# Designing an antibody Fv against ABC-three component system middle component 6

The target is ABC-three component system middle component 6, from Vibrionaceae.

Target sequence: MYKLIETSENIEYSLPVIGANIITIIKSSKKRMTVYELLNKISKNHPSYGENRVMQSLVFLYAINAIDLKEPYIEVSDDN

Starting heavy (HC) and light (LC) chains, each numbered sequentially: VH: QITLKESGPTLVKPTQTLTLTCTVSGFDIILLVFHWIRQPPGKALEWLGVIYFDEKKAYNAAFMSRLTITKDNSKNQVVLTMNNMDPVDTATYYCARDLYGLKVFDYWGQGTLVTVSS VL: DIQMTQSPSSLSASVGDRVTITCKASQDIDNKLAWYQQKPGKAPKLLIYDASNLHTGVPDRFSGSGYGTDFTFTISSLQPEDIATYFCQQGYSSSLTFGQGTKLEIK

Computed backbone of the complex, before any changes:
């Protein structure tokens, strides 16, 4: 069970906000993206997030079927 | 912050089946990749196999007929099963996290000794 | 399988010395080589990946270089806490392999 927002009231660290940034990064890529490539790009764009919080947001996106797993790649679920 | 811990230590008799459970704390494992690696006494590390976050598996050809690796995301556990154990399989067994598919291991369990003898 | 051969198998050095360990792959592995430190009774610790990239939190006295088949691991100024066995590992093929290790002792 994941918290959508930290109890510290810092909304920019909420799972949906981080998740939106993740989706934007994946969608802007012309190539399939690995988890490591995603982590590198998001750490450059948002160095304050931290690995654990980004991974929690990825798990959240996976749980709501917003992303698919195709090892080693993560893709946005396509509803074209 | 992620920690991995193998079950054991374990004494098994020849021909028996080994089951090791790696319990992961600090991270949800659903999108993580894990390997099993062993180290016979005084010898080099041997890679056994991998389970990817989409639960596909790959095994070292020398062991693949005897190995099964599974992942239970709800329990945050990775499980190794190895059939038909032999005294030469005596080793310290490790679970390890793959650094996001780079095939290097940034977190290891403490290791568990498996002894195979009559 | 890709064979990984380390040299030397053991060495002794004094605090402050420069220490060099080599690892040779039986075939070209690009830069897909990692170095680990293993202290007695402990699991390995990742030091270097992709031949030359220092893992987070690893002191900068550790370094690595190489491409293809010949790789070098260096400790620029040996410290007492560096007593350990050091391993290389290739991540190029689908079947991962490790070097036999180099035991480092301090005089």
């Amino acid at each position: 069970m994941y918290k959508l927002i930290e109890t510290s009231e810092n909304i920019e660290y909420s799972l949906p906000v981080i998740g939106a940034n993740i989706i934007t990064i994946i969608k802007s890529s012309k190539k399939r993206m690995t988890v490591y490539e995603l982590l590198n790009k998001i750490s450059k764009n948002h160095p304050s997030y931290g690995e654990n919080r980004v991974m929690q947001s990825l798990v959240f996106l996976y749980a709501i079927n917003a992303i698919d797993l195709k090892e080693p790649y993560i893709e946005v679920s396509d509803d074209n | 912050q992620i920690t991995l811990k193998e079950s054991g230590p374990t004494l098994v008799k020849p021909t028996q089946t080994l089951t090791l459970t790696c319990t992961v704390s600090g991270f949800d494992i659903i999108l993580l990749v894990f390997h099993w690696i062993r180290q016979p006494p005084g010898k080099a590390l041997e890679w056994l196999g991998v389970i990817y976050f989409d639960e596909k598996k790959a095994y070292n050809a020398a062991f693949m007929s005897r190995l099964t690796i599974t992942k239970d995301n709800s329990k945050n556990q990775v499980v190794l099963t190895m059939n038909n154990m032999d005294p030469v399989d005596t080793a310290t067994y490790y679970c390890a996290r793959d650094l996001y598919g780079l095939k290097v291991f940034d977190y290891w369990g403490q290791g568990t000794l498996v002894t195979v003898s009559s | 399988d890709i064979q990984m051969t380390q040299s030397p198998s053991s060495l002794s050095a004094s605090v402050g010395d420069r220490v060099t360990i080599t690892c040779k792959a039986s075939q070209d592995i690009d830069n897909k080589l990692a170095w680990y430190q293993q202290k007695p009774g402990k699991a390995p610790k990742l030091l270097i990946y992709d031949a030359s990239n220092l893992h987070t939190g690893v002191p900068d006295r550790f370094s690595g270089s190489g491409y293809g088949t010949d790789f070098t691991f260096t400790i620029s100024s040996l410290q007492p806490e560096d007593i350990a066995t050091y391993f290389c590992q290739q991540g190029y093929s689908s079947s991962l392999t490790f070097g036999q290790g180099t035991k480092l002792e301090i005089k």

Every structure and outcome here comes from computation, and none has been measured.

## The heavy-chain loops and the target's helices

Problem 1. What does HC G26→Y + HC Y100→R do to the starting design?

Solution. Predicted binding is much weaker. In CDR-H3, HC Y100 rests against target V35, Y36, L39, E51 and M55 and hydrogen-bonds to E51, while HC G26 in CDR-H1 only grazes target N52. The variant cannot be placed reliably. Losing the ring is a likely cause, but the step does not separate the edits.

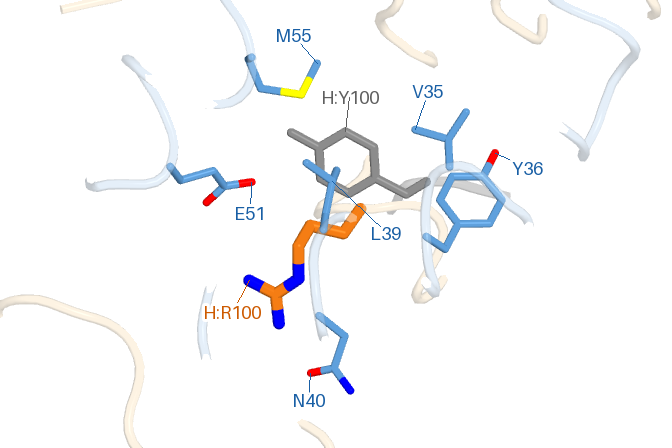
HC Y100→R, with the old side chain gray, the new one orange and target residues, including Y36, E51 and M55, blue. In every panel, a dashed line is a polar contact in that particular model; some don't hold up in repeat predictions, and the text doesn't count them.

Problem 2. How does HC F27→Y + HC Y100→V fare?

Solution. It scores below the starting design. HC F27 in CDR-H1 lies against target E51, N52 and M55. Tyrosine adds a hydroxyl there, while valine removes the ring and hydroxyl of HC Y100. Either could matter, since the new contacts are uncertain.

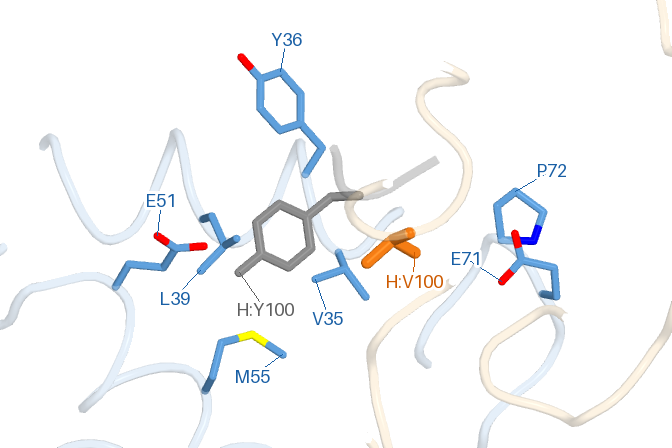
HC Y100→V, overlaid on the earlier pose, near target Y36, E51 and M55.

Problem 3. What follows from HC F53→M + LC N53→T?

Solution. Predicted binding is stronger, and both edits carry forward. In CDR-H2, HC M53 touches target L69 as the phenylalanine does, and its flexible chain may fit that nonpolar surface better. LC position 53 makes no lasting contact either way, though an indirect contribution is possible.

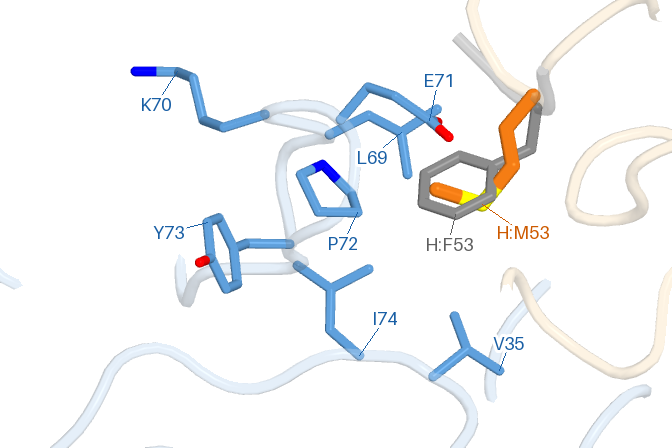
HC F53→M beside target V35, L69 and E71.

Problem 4. Where does HC L99→P + HC Y100→D rank?

Solution. It scores far below the best design so far, with no dependable pose. HC L99 only brushes target Y36, but proline could distort CDR-H3. Aspartate gives up the broad packing of HC Y100 and may bring a negative charge near target E51.

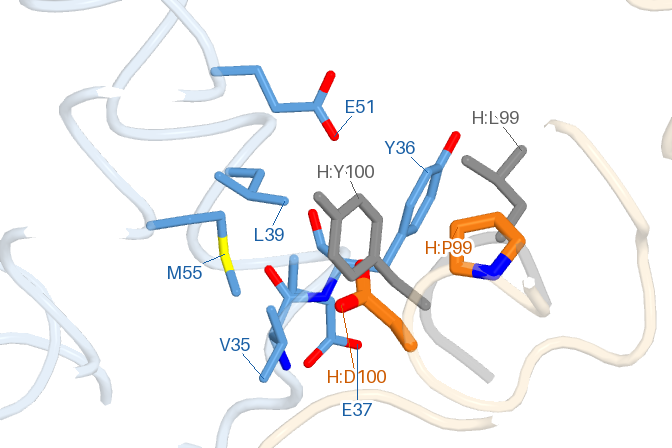
HC L99→P + HC Y100→D, overlaid on the earlier pose, near target Y36 and E51.

## Around target E71, V59 and Y62

Problem 5. What is the effect of HC D54→Y?

Solution. Predicted binding weakens. HC D54 in CDR-H2 sits against target E71, which is also negative. Tyrosine removes that pairing and forms a backbone hydrogen bond to E71, so the contacts do not explain the loss. Its bulk may suit the loop poorly.

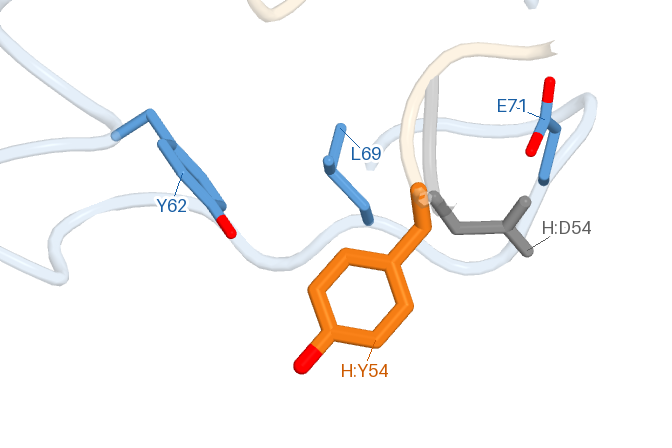
HC D54→Y with target Y62, L69 and E71.

Problem 6. How does HC D28→T + LC H55→Q compare?

Solution. The pair scores above the best design so far and is kept. HC T28 retains the contact with target V59, a nonpolar residue that plausibly prefers an uncharged neighbor. HC F27 also shifts from target E51 toward Q56 and V59. LC position 55 has no stable contact before or after, but its share is untested.

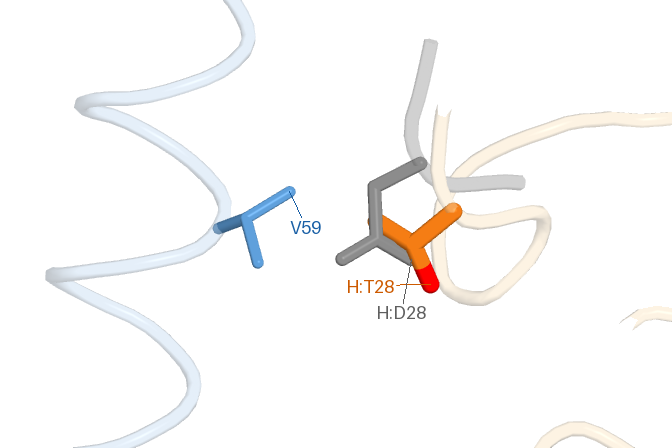
HC D28→T next to target V59.

Problem 7. What happens with HC I30→G + HC L32→R?

Solution. Predicted binding falls sharply. In CDR-H1, HC I30 leans on target Y62 and HC L32 skims target M55. Glycine removes a packing side chain, and arginine adds bulk and charge. Both are plausible costs, though the variant's placement is unresolved.

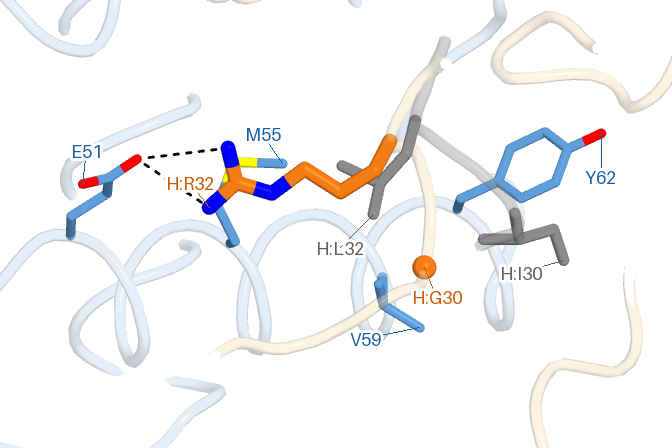
HC I30→G + HC L32→R near target M55, V59 and Y62.

Problem 8. What does HC T28→P + HC M53→F do?

Solution. The variant scores far below the best design so far. HC P28 loses steady contact with target V59, perhaps because proline constrains the loop. The restored HC F53 touches target L69 and E71, so the visible loss lies in CDR-H1, although either edit may contribute.

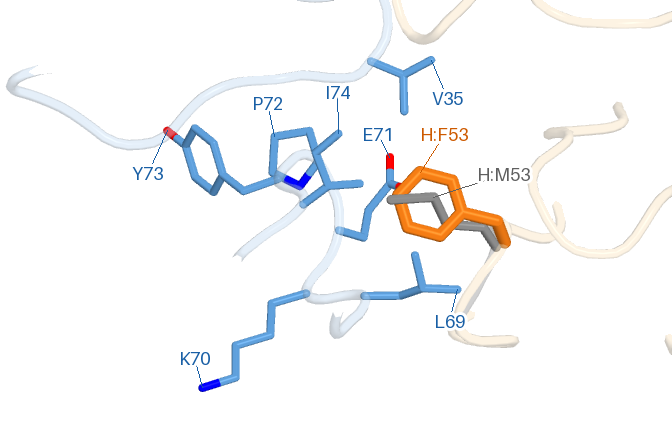
HC M53→F beside target V35, L69 and E71.

## Target E51 and the neighboring nonpolar surface

Problem 9. How does the design respond to HC T28→L + HC R97→H?

Solution. Predicted binding is much weaker. HC R97 in CDR-H3 forms a salt bridge with target E51 that the shorter, mostly neutral histidine does not keep. HC L28 only grazes target V59 despite being more hydrophobic, and HC L31 loses target Y62. These losses probably add up.

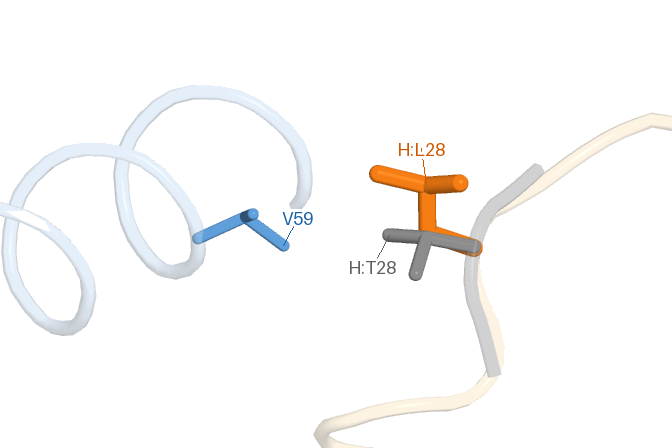
HC T28→L next to target V59.

Problem 10. What comes of HC Y100→W + LC Y49→F?

Solution. It scores below the best design so far. HC W100 still covers target V35, Y36, L39 and M55, but target E51 loses both the tyrosine's hydrogen bond and its salt bridge with HC R97. LC framework position 49 brushes target Y36 either way. This suggests that aromatic packing cannot replace the polar contacts.

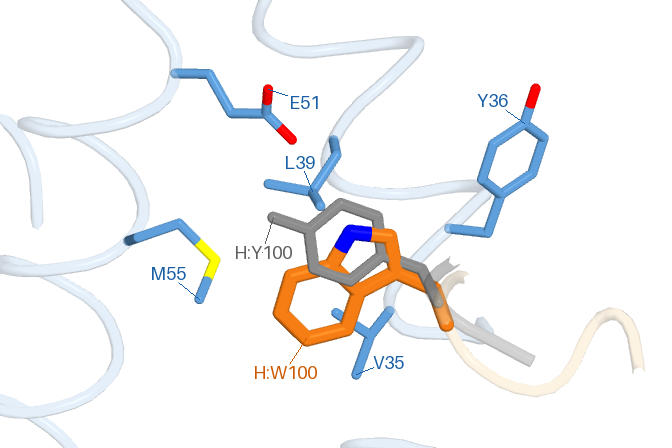
HC Y100→W among target V35, Y36, L39, E51 and M55.

Problem 11. Where does HC F27→Q + HC Y100→V land?

Solution. Predicted binding drops steeply, and no trustworthy pose emerges. The edits remove two rings, one against target M55, Q56 and V59 and one reaching from target Y36 to E51. The drop exceeds that in step 2, hinting that a ring at HC position 27 matters, though the parent designs differ.

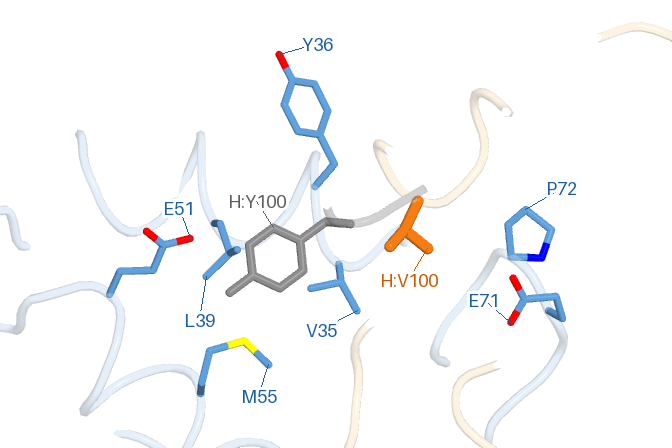
HC Y100→V near target Y36, E51 and M55.

Problem 12. What is the result of HC L31→F + HC Y52→R?

Solution. The pair scores far below the best design so far. HC L31 nestles against target L58, V59, Y62 and L69, and phenylalanine additionally reaches V35, M55 and I74. However, HC F27 shifts off target Q56 and V59, and HC R52 only skims target E71, where the tyrosine packs. The larger ring may disturb the fit, and the opposite charge brings no salt bridge.

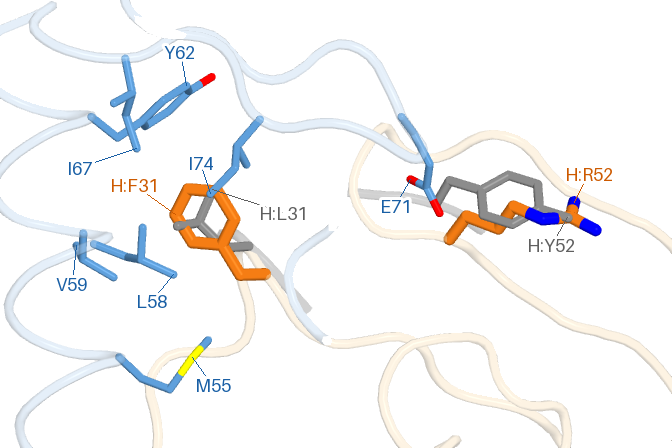
HC L31→F + HC Y52→R with target L58, V59, Y62 and E71.

## Across CDR-H2, CDR-H1 and CDR-H3

Problem 13. How does HC D54→G fare?

Solution. Predicted binding is stronger, and the edit carries forward. The negative charge beside target E71 disappears, and both HC G54 and HC M53 make backbone hydrogen bonds to that residue. Tyrosine also removes the charge in step 5, so glycine's small size or backbone freedom probably matters too.

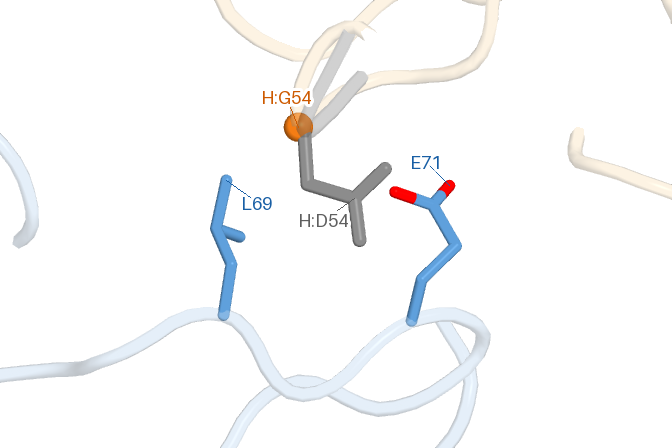
HC D54→G beside target L69 and E71.

Problem 14. What does HC F27→N change?

Solution. The design scores below the best design so far. HC N27 hydrogen-bonds to target N52 but gives up the ring's packing against target M55, Q56 and V59. The polar bond apparently does not repay that loss.

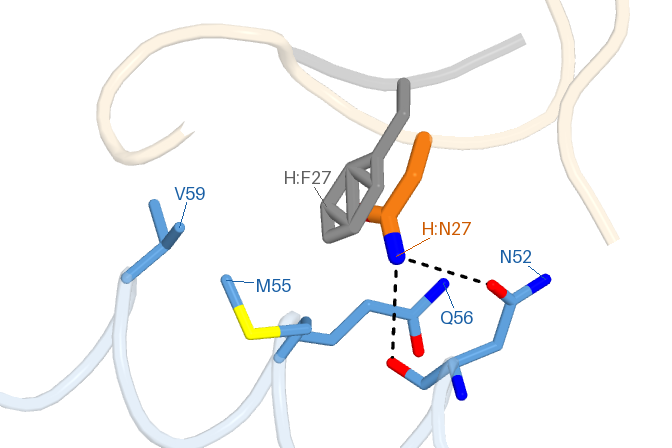
HC F27→N with target N52, M55, Q56 and V59.

Problem 15. How does HC R97→A + HC Y100→N compare?

Solution. Predicted binding is far weaker. Neither new side chain reaches target E51, and HC N100 retains only target Y36. HC T28 also loses target V59, and HC G54 its bond to target E71, suggesting that changes in CDR-H3 unsettle the other loops.

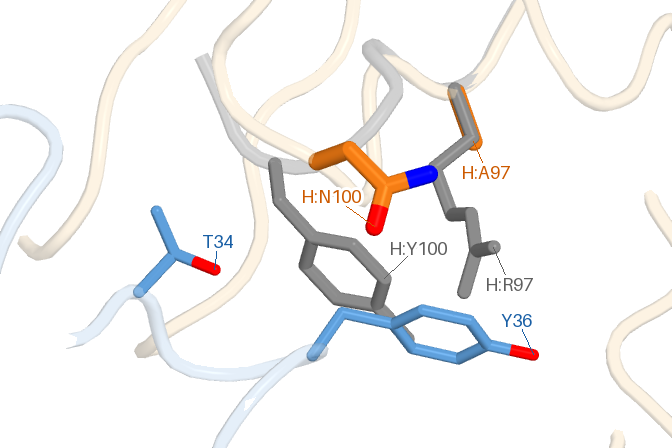
HC R97→A + HC Y100→N near target T34 and Y36, with the old binder overlaid on the new pose.

Problem 16. What follows from HC E55→G?

Solution. Predicted binding is essentially unchanged, and the edit is not kept. Neither residue at this CDR-H2 position holds a target contact. Shifts elsewhere may cancel out: for example, LC Y49 gains a hydrogen bond to target Y36 while HC L31 loses target L69.

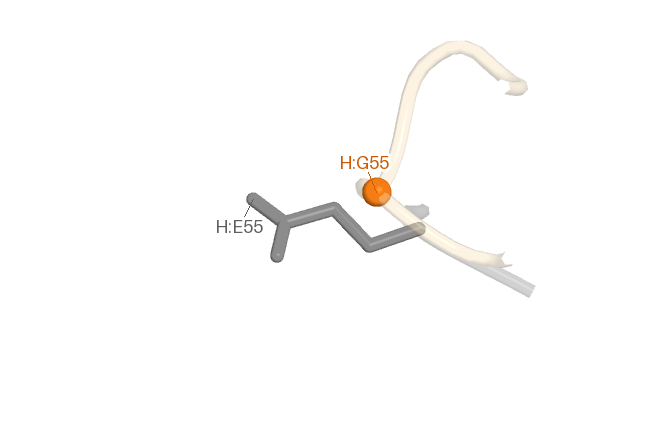
HC E55→G, with no target residue near enough to draw.

Problem 17. What is the effect of HC Y100→S?

Solution. It scores far below the best design so far and cannot be positioned with confidence. Serine keeps a hydroxyl but presumably can neither reach target E51 nor cover V35, Y36, L39 and M55. This lone edit ties the loss directly to HC position 100.

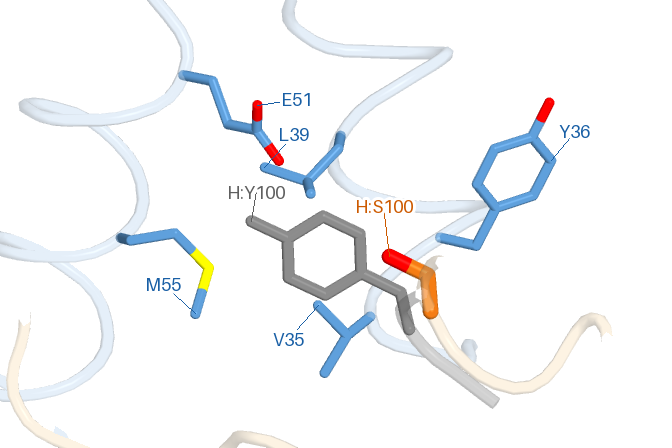
HC Y100→S among target V35, Y36, L39, E51 and M55.

## The whole interface

The best design overall carries HC D28→T + HC F53→M + HC D54→G + LC N53→T + LC H55→Q. It scores far above the start, and its modelled interface is moderately confident.

Final sequences: VH: QITLKESGPTLVKPTQTLTLTCTVSGFTIILLVFHWIRQPPGKALEWLGVIYMGEKKAYNAAFMSRLTITKDNSKNQVVLTMNNMDPVDTATYYCARDLYGLKVFDYWGQGTLVTVSS VL: DIQMTQSPSSLSASVGDRVTITCKASQDIDNKLAWYQQKPGKAPKLLIYDASTLQTGVPDRFSGSGYGTDFTFTISSLQPEDIATYFCQQGYSSSLTFGQGTKLEIK

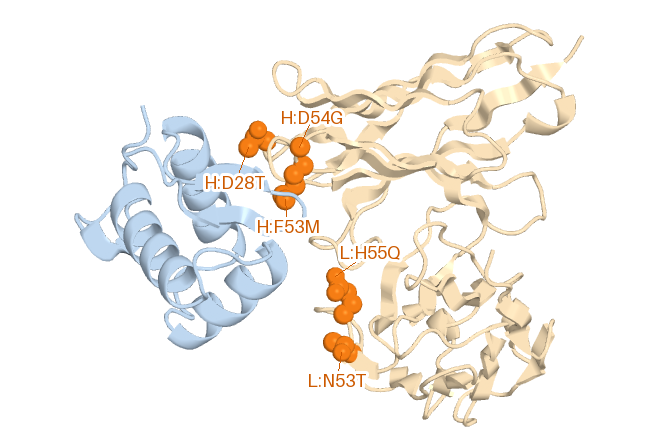
The final complex, with the target pale blue, the binder pale orange and side chains that differ from the start as orange spheres.

The predictions favor an interface carried by the heavy chain. In CDR-H3, they favor HC Y100, whose ring covers the surface around target Y36 and M55 while it hydrogen-bonds to E51, alongside a positive HC R97 paired with the same glutamate.

In CDR-H1, they favor aromatic HC F27, small uncharged HC T28 and aliphatic HC I30 and L31 along target M55 to Y62. In CDR-H2, they favor aromatic HC Y52, flexible nonpolar HC M53 and tiny HC G54 around target L69 and E71. Among these, only HC positions 27, 54 and 100 are tested alone, so the other preferences are less certain.

The predictions argue against replacing HC Y100, giving up the bonds to target E51, trading the HC F27 ring for a polar amide, or putting a negative or bulky side chain at HC position 54.